The target was large ribosomal subunit protein bL9 from a Planctomycetota bacterium: MPAAHQAGRQAGALHGHPELHQLGGAMKLLLQEQVKGLGEPGDVVDVADGYGRNYLLPERLAVPNTPENRRRIETQKLLQLQREAERRELAEAVAKSLKNALLQVYMKAQADGSLYGAVTAAVVVEVVEKAKGLNIEERWVQLEAPLKKIGDYDISLKMPGENACTFKLTVLPEDEA

The starting binder was an antibody Fv: VH: EVQLQESGPSLVKPSQTLSLTCSVTGDSITSAKWSWIRKFPGNKLEYMGYIGLIGMTFYHPSLKSRISITRDTSKNQYYLQLNSVTTEDTATYYCARGNLDYWGQGTSVTVSS VL: DIVLTQSPATLSVTPGDSVSLSCRASQSVYDNLHWYQQKSHESPRLLIKYADELVSGIPSRFSGSGSGTDFTLSINSVETEDFGMYFCQQSLTRLVTFGGGTKLEIK

Co-folded model of the target and the binder:
Amino acid sequence: MPAAHQAGRQAGALHGHPELHQLGGAMKLLLQEQVKGLGEPGDVVDVADGYGRNYLLPERLAVPNTPENRRRIETQKLLQLQREAERRELAEAVAKSLKNALLQVYMKAQADGSLYGAVTAAVVVEVVEKAKGLNIEERWVQLEAPLKKIGDYDISLKMPGENACTFKLTVLPEDEA
Amino acid sequence: EVQLQESGPSLVKPSQTLSLTCSVTGDSITSAKWSWIRKFPGNKLEYMGYIGLIGMTFYHPSLKSRISITRDTSKNQYYLQLNSVTTEDTATYYCARGNLDYWGQGTSVTVSS
Amino acid sequence: DIVLTQSPATLSVTPGDSVSLSCRASQSVYDNLHWYQQKSHESPRLLIKYADELVSGIPSRFSGSGSGTDFTLSINSVETEDFGMYFCQQSLTRLVTFGGGTKLEIK
Repeated sequence: MPAAHQAGRQAGALHGHPELHQLGGAMKLLLQEQVKGLGEPGDVVDVADGYGRNYLLPERLAVPNTPENRRRIETQKLLQLQREAERRELAEAVAKSLKNALLQVYMKAQADGSLYGAVTAAVVVEVVEKAKGLNIEERWVQLEAPLKKIGDYDISLKMPGENACTFKLTVLPEDEA
Repeated sequence: EVQLQESGPSLVKPSQTLSLTCSVTGDSITSAKWSWIRKFPGNKLEYMGYIGLIGMTFYHPSLKSRISITRDTSKNQYYLQLNSVTTEDTATYYCARGNLDYWGQGTSVTVSS
Repeated sequence: DIVLTQSPATLSVTPGDSVSLSCRASQSVYDNLHWYQQKSHESPRLLIKYADELVSGIPSRFSGSGSGTDFTLSINSVETEDFGMYFCQQSLTRLVTFGGGTKLEIK
């Protein structure tokens, strides 16, 4: 009946179905994490006592439904939405700044054009930062593999809010003195 | 785990060059940006600049005519050189990893005749 | 340059009190705002990254909030080990800047 642990599980497996209103030992809890088949943060749910006491509460997936806890969880949701909106706005600004940009990086290379190192996502972040004065996240840079040769490349960014852009990066040999 | 340690003189005369070394252990100097920060008397922090993964540098605009940050990847060290110092350069100097998550212990430098 | 203004400059409290420290940016830094503690004769120690992400190993009595231009560091039930300087720092631009600091001291 009750799942012993993590119930990102079933409700059968974990209770995913309408028997949630069973009487006799039920308790009302406020979810603070998404629980598959049960609800989202901020939802008040009716669950069997054992499920609540032995899983949801110990695993910190739910808390007692008090006005204080409900206010705290609602505040946390609003703050997360604000952060997501701010990240989207930054992503839009980055996309506008980099749209059709032509950037260059000098890398140590062998005579055949092979780089001694590679242009990784981290290097791309550094190049964008130098050129535009803005920090971008490494995970936004879409490289299937590090670039290992001099040449011209199209670099794609995928950012929050379905923001995307492409800019050109020219990898040039660094002169050695 | 990652450790940074500054070394260099504690006293430098005006008009001379301040040279500091940061020795890094527990991480490769080519895997991140590496920064220099100083703290003036009165607890004001100033970001001086960095050297990046491929050796690209950035310098605080007010320092760019006097500052040089370099590295030696074989020694896993990077360096600060600040030319033509004055008493206003008296500060505690820190080296730090690029996201400023790891700092050295700092070295106190006094510029005095 | 992005200017970070911290207030108050000094905060005198008794252990057990809960406190909030303010950092205001001269322009939006989105969530690119970080908090440091510096005790006497020590280097700065990162407490909170990206406005509200608690760094591993930092006590849960520390928390951060805010976005855009207004940010807060909260310490729930100050302990004697918490006294010292607190700095905010922005990372939106390559010219990193710091706030002027708040000194947390025993009353």

The site was mostly helical, spanning Gln82 to Ala93 and Ala122 to Lys130, with a strand bearing Val105 and Met107 and a loop from Gly133 to Glu137. Binder residues are marked HC (heavy chain) or LC (light chain) and numbered sequentially along each chain; unmarked residues are the target's. All structures and outcomes here came from prediction, not measurement.

## HC 53 and LC 93

With tyrosine in place of HC Leu53 and serine in place of LC Thr93, computed binding went down sharply. The leucine had made a backbone hydrogen bond with Glu126, while the threonine only grazed the target's loop. The variant had no reliable pose, leaving the cause unresolved.

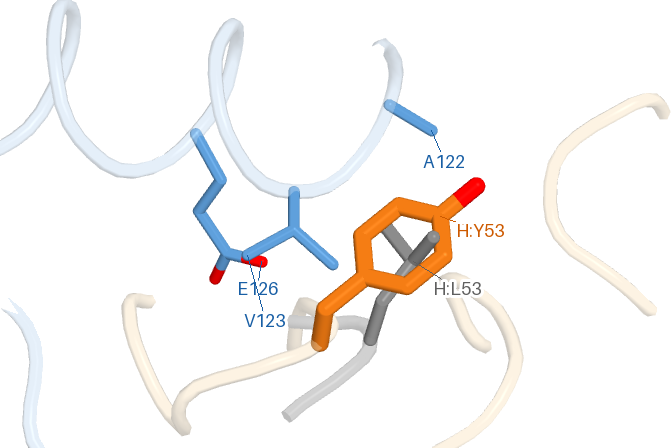
Tyrosine (orange) in place of HC Leu53 (gray), with target Ala122, Val123 and Glu126 (blue). These views use one predicted model apiece and draw its polar contacts as dashes; the description keeps to bonds found in a majority of the models.

## HC 56 and LC 91

Tryptophan in place of HC Met56, with glycine in place of LC Ser91, sent computed binding up and became the running best. The tryptophan kept methionine's packing on Glu126, Val127 and Lys130 and also reached Val105. LC 91 lost its backbone hydrogen bond with Asn135, and LC Arg94 lost its hydrogen bonds, but LC Glu53 gained a salt bridge with Arg87. The broader ring plausibly helped, although it was never tested alone.

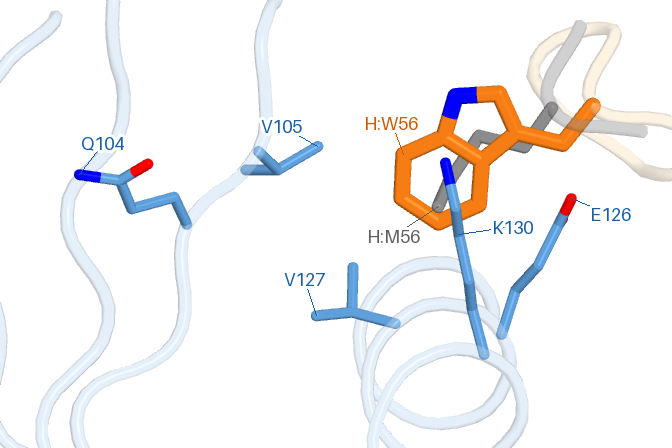
Tryptophan in place of HC Met56, with Val105, Glu126, Val127 and Lys130.

## HC 53

Alanine in place of HC Leu53 left computed binding about level. The pose shifted and some LC contacts were lost, but Ala122 packing and the Glu126 backbone hydrogen bond survived, suggesting that neither required leucine.

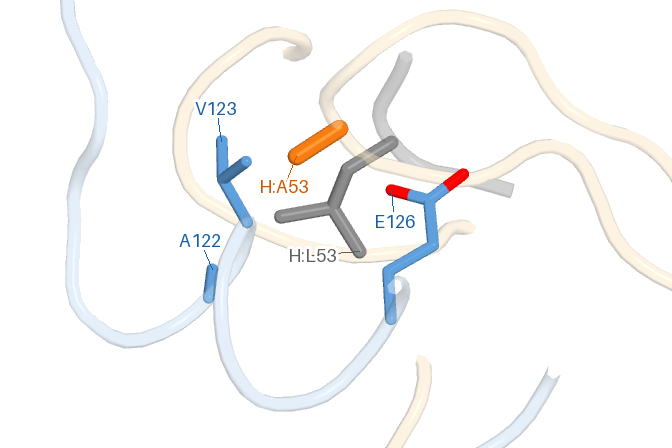
Alanine in place of HC Leu53, with Ala122, Val123 and Glu126.

## LC 93

Computed binding held steady with isoleucine in place of LC Thr93. Both residues only brushed Gly133, so the added hydrophobic surface apparently had little to cover.

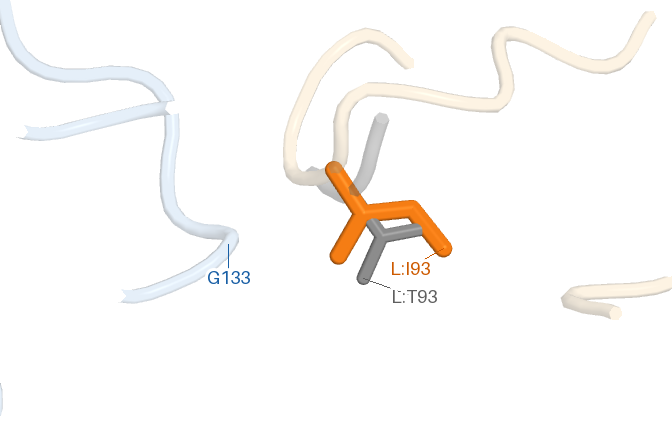
Isoleucine in place of LC Thr93, with Gly133.

## LC 31

Tyrosine in place of LC Asp31 made computed binding go up, and this variant became the running best. Aspartate had formed a salt bridge with Arg87. Tyrosine instead lay against Glu86, Arg87 and Leu90 and hydrogen-bonded to Glu137, while LC Glu53 gained a bridge with Arg83. A ring can cover the hydrocarbon parts of charged side chains, which probably helped repay the lost charge pair.

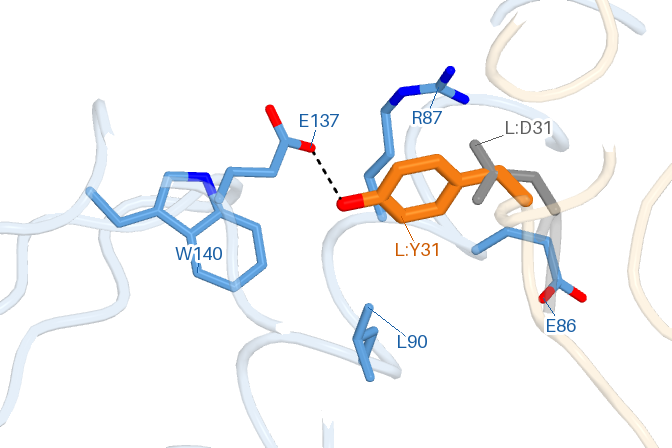
Tyrosine in place of LC Asp31, with Glu86, Arg87, Leu90 and Glu137.

## LC 31 and 92

Computed binding went down steeply with threonine in place of LC Tyr31 and glycine in place of LC Leu92. Both original residues had packed on Leu90, and the leucine also on Leu134. No dependable pose emerged; stripping two large side chains from this hydrophobic patch was a plausible cause.

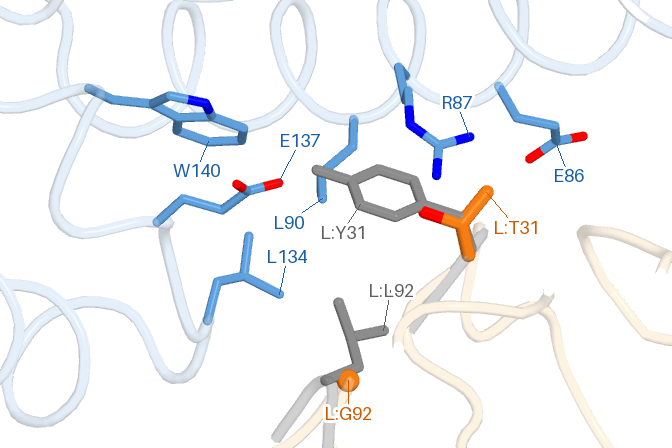
Threonine in place of LC Tyr31 and glycine in place of LC Leu92, overlaid on the earlier pose, with Arg87, Leu90 and Leu134.

## HC 54

Valine in place of HC Ile54 scarcely moved computed binding. Although one carbon smaller, it still packed on Met107 and Val123.

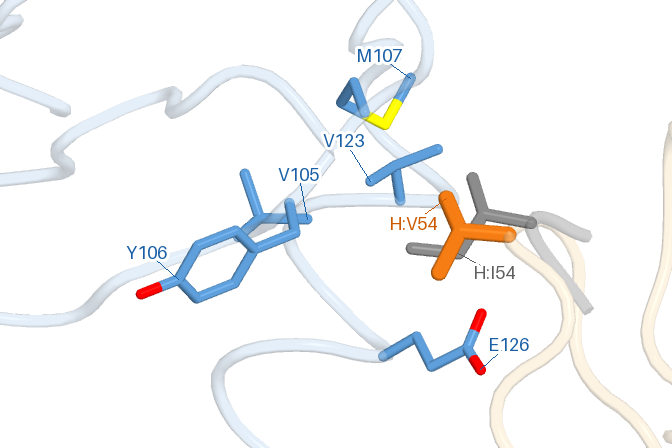
Valine in place of HC Ile54, with Met107 and Val123.

## HC 33 and 53

When aspartate was put in place of HC Lys33 and methionine in place of HC Leu53, computed binding went far down. Methionine preserved leucine's contacts. Aspartate, however, replaced a salt bridge to Glu129 with a negative charge near both Glu126 and Glu129, making repulsion the likelier explanation.

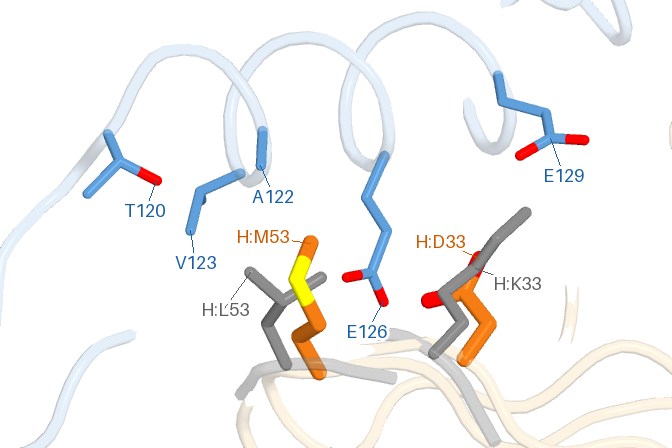
Aspartate in place of HC Lys33 and methionine in place of HC Leu53, with Val123, Glu126 and Glu129.

## LC 28, 30 and 52

This variant had arginine in place of LC Ser28, phenylalanine in place of LC Tyr30 and glycine in place of LC Asp52. Computed binding was essentially unchanged. Phenylalanine kept the packing on Glu89 and Leu90. Arginine gained salt bridges with Glu86 and Glu89, while glycine gave up those with Arg83 and Arg87, so gains and losses may have cancelled.

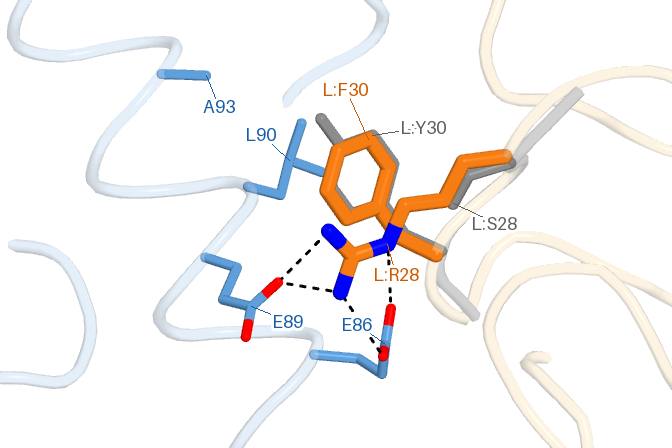
Arginine in place of LC Ser28 and phenylalanine in place of LC Tyr30, with Glu86, Glu89 and Leu90.

## HC 52 and LC 93

Leucine in place of HC Gly52, alongside isoleucine in place of LC Thr93, drove computed binding far down. The isoleucine had been neutral alone earlier, which pointed to the leucine. It packed on Glu126, which glycine had hardly reached, but neighbouring HC Leu53 lost its Ala122 packing and Glu126 hydrogen bond. The added bulk probably displaced the binder's loop.

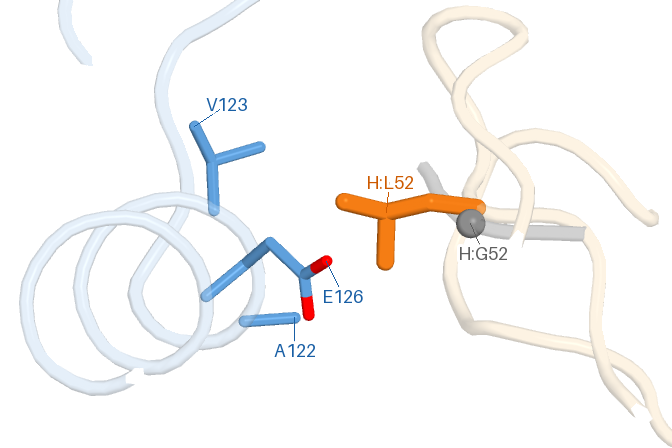
Leucine in place of HC Gly52, with the old binder overlaid on the new pose beside Ala122, Val123 and Glu126.

## LC 30

Computed binding went down with histidine in place of LC Tyr30. Histidine still packed on Glu89 and Leu90 and even added a hydrogen bond to Glu86, so the contacts did not explain the decline. Its smaller, more polar ring may have covered Leu90 less well.

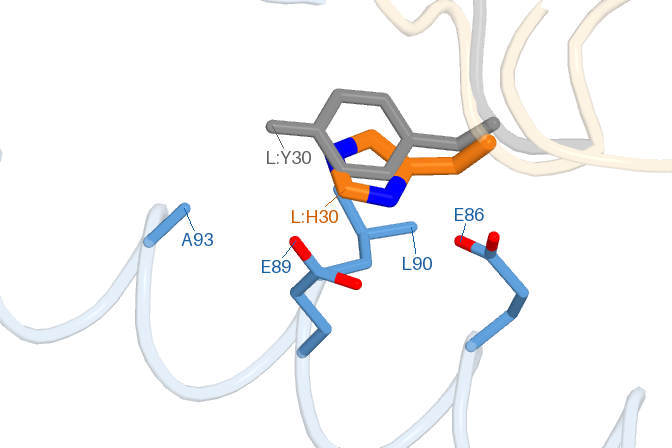
Histidine in place of LC Tyr30, with Glu86, Glu89 and Leu90.

## HC 53, LC 30 and 31

Histidine in place of HC Leu53, glycine in place of LC Tyr30 and phenylalanine in place of LC Tyr31 together took computed binding sharply down. The substitutions removed one ring from Leu90 and the hydroxyl that could bond to Glu137, and put a polar ring where leucine had met Ala122 and Val123. No trustworthy pose was found, and their effects could not be separated.

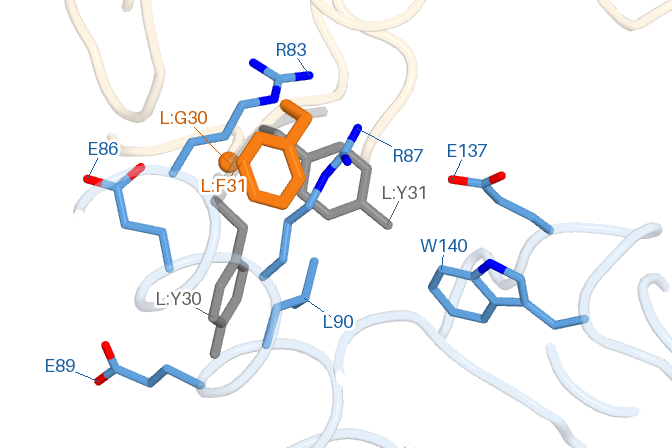
Glycine in place of LC Tyr30 and phenylalanine in place of LC Tyr31, with Glu89, Leu90 and Glu137.

## HC 54 again

Leucine in place of HC Ile54 made little difference to computed binding. Like valine, it maintained the packing on Met107 and Val123, suggesting that the exact branching mattered little.

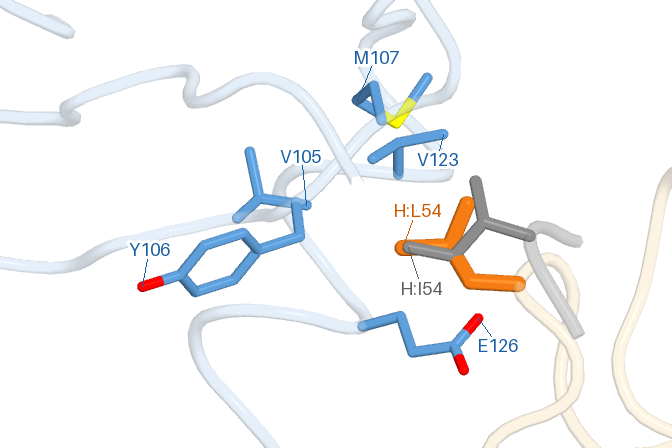
Leucine in place of HC Ile54, with Met107 and Val123.

## HC 53, 54 and LC 94

With methionine in place of HC Leu53, proline in place of HC Ile54 and tyrosine in place of LC Arg94, computed binding stayed about the same. Methionine retained leucine's contacts and added packing on Glu126, whereas proline only skimmed Met107 and Val123. Tyrosine kept arginine's contact with Glu129 but exchanged Lys130 for Gly133. Methionine's tolerance here strengthened the case against the earlier HC Asp33.

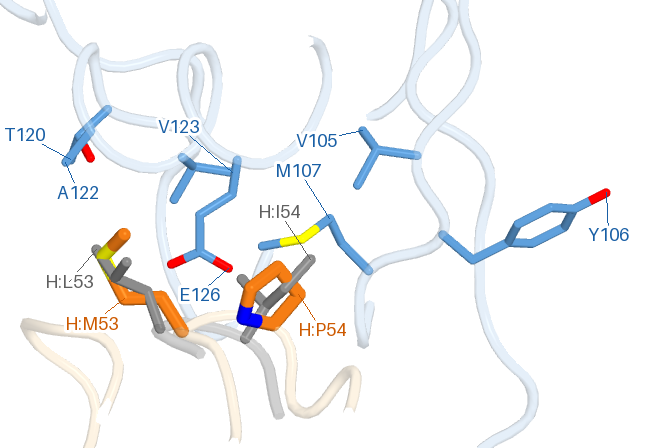
Methionine in place of HC Leu53 and proline in place of HC Ile54, with Met107, Ala122, Val123 and Glu126.

## HC 99, 101 and LC 32

Computed binding went up with arginine in place of HC Asn99, glutamate in place of HC Asp101 and valine in place of LC Asn32, giving a new running best. Arginine hydrogen-bonded to the backbone of Ile136, where asparagine had made no lasting contact. HC 101 stayed off the target, and LC 32 traded a faint contact with Asn135 for one with Leu90. LC Arg94 regained its backbone bond with Gly133. Arginine's reach offered one explanation, but no substitution was isolated.

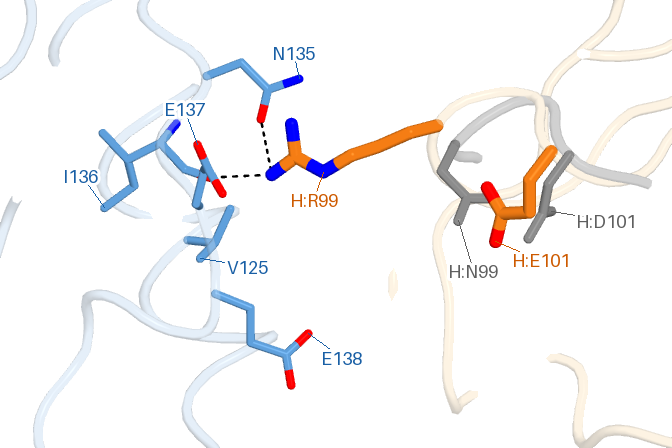
Arginine in place of HC Asn99 and glutamate in place of HC Asp101, with Asn135, Ile136 and Glu137.

## HC 50, 54 and LC 93

Phenylalanine in place of HC Tyr50, leucine in place of HC Ile54 and isoleucine in place of LC Thr93 left computed binding much as before. Phenylalanine packed more closely on Glu129, leucine moved from Met107 to Glu126, and isoleucine made a backbone hydrogen bond with Asn135. HC Arg99 gained a salt bridge with Glu137, but LC contacts with Arg83, Lys130 and Leu134 were lost, perhaps offsetting the gains.

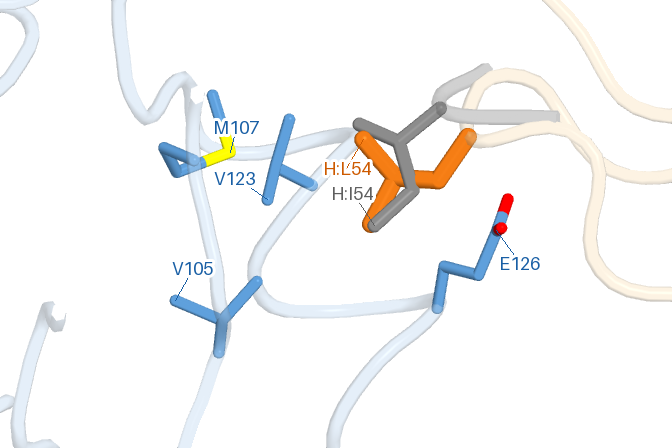
Leucine in place of HC Ile54, with Met107, Val123 and Glu126.

## The overall design

The best design carried HC Trp56, Arg99 and Glu101 and LC Tyr31, Val32 and Gly91. Its computed binding was far above the start's, with a confidently modelled interface.

Its sequence was: VH: EVQLQESGPSLVKPSQTLSLTCSVTGDSITSAKWSWIRKFPGNKLEYMGYIGLIGWTFYHPSLKSRISITRDTSKNQYYLQLNSVTTEDTATYYCARGRLEYWGQGTSVTVSS VL: DIVLTQSPATLSVTPGDSVSLSCRASQSVYYVLHWYQQKSHESPRLLIKYADELVSGIPSRFSGSGSGTDFTLSINSVETEDFGMYFCQQGLTRLVTFGGGTKLEIK

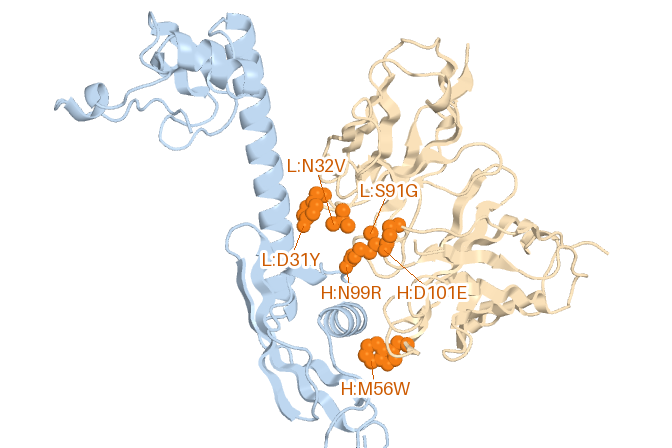
The final complex, with the target pale blue, the binder pale orange and the substituted side chains as orange spheres.

The predictions favored large hydrophobic side chains around Leu90: aromatic rings at LC 30 and 31, most clearly tyrosine at LC 31, and leucine at LC 92, which also covered Leu134. The favored design placed tryptophan at HC 56 across Val105 and Val127. It matched charges with HC Lys33 opposite Glu129 and LC Asp52 and Glu53 opposite Arg83 and Arg87, while HC Arg99 and LC Leu92 and Arg94 hydrogen-bonded to the backbone of the target's loop.

HC 53 and 54 accepted several nonpolar, nonaromatic residues, and LC 93 tolerated isoleucine. The predictions disfavored histidine at LC 30 and, on the evidence of combined substitutions, negative charge at HC 33, bulk at HC 52 and thinner packing over Leu90. Rings at HC 53 also warranted caution, having appeared only in variants without a reliable pose.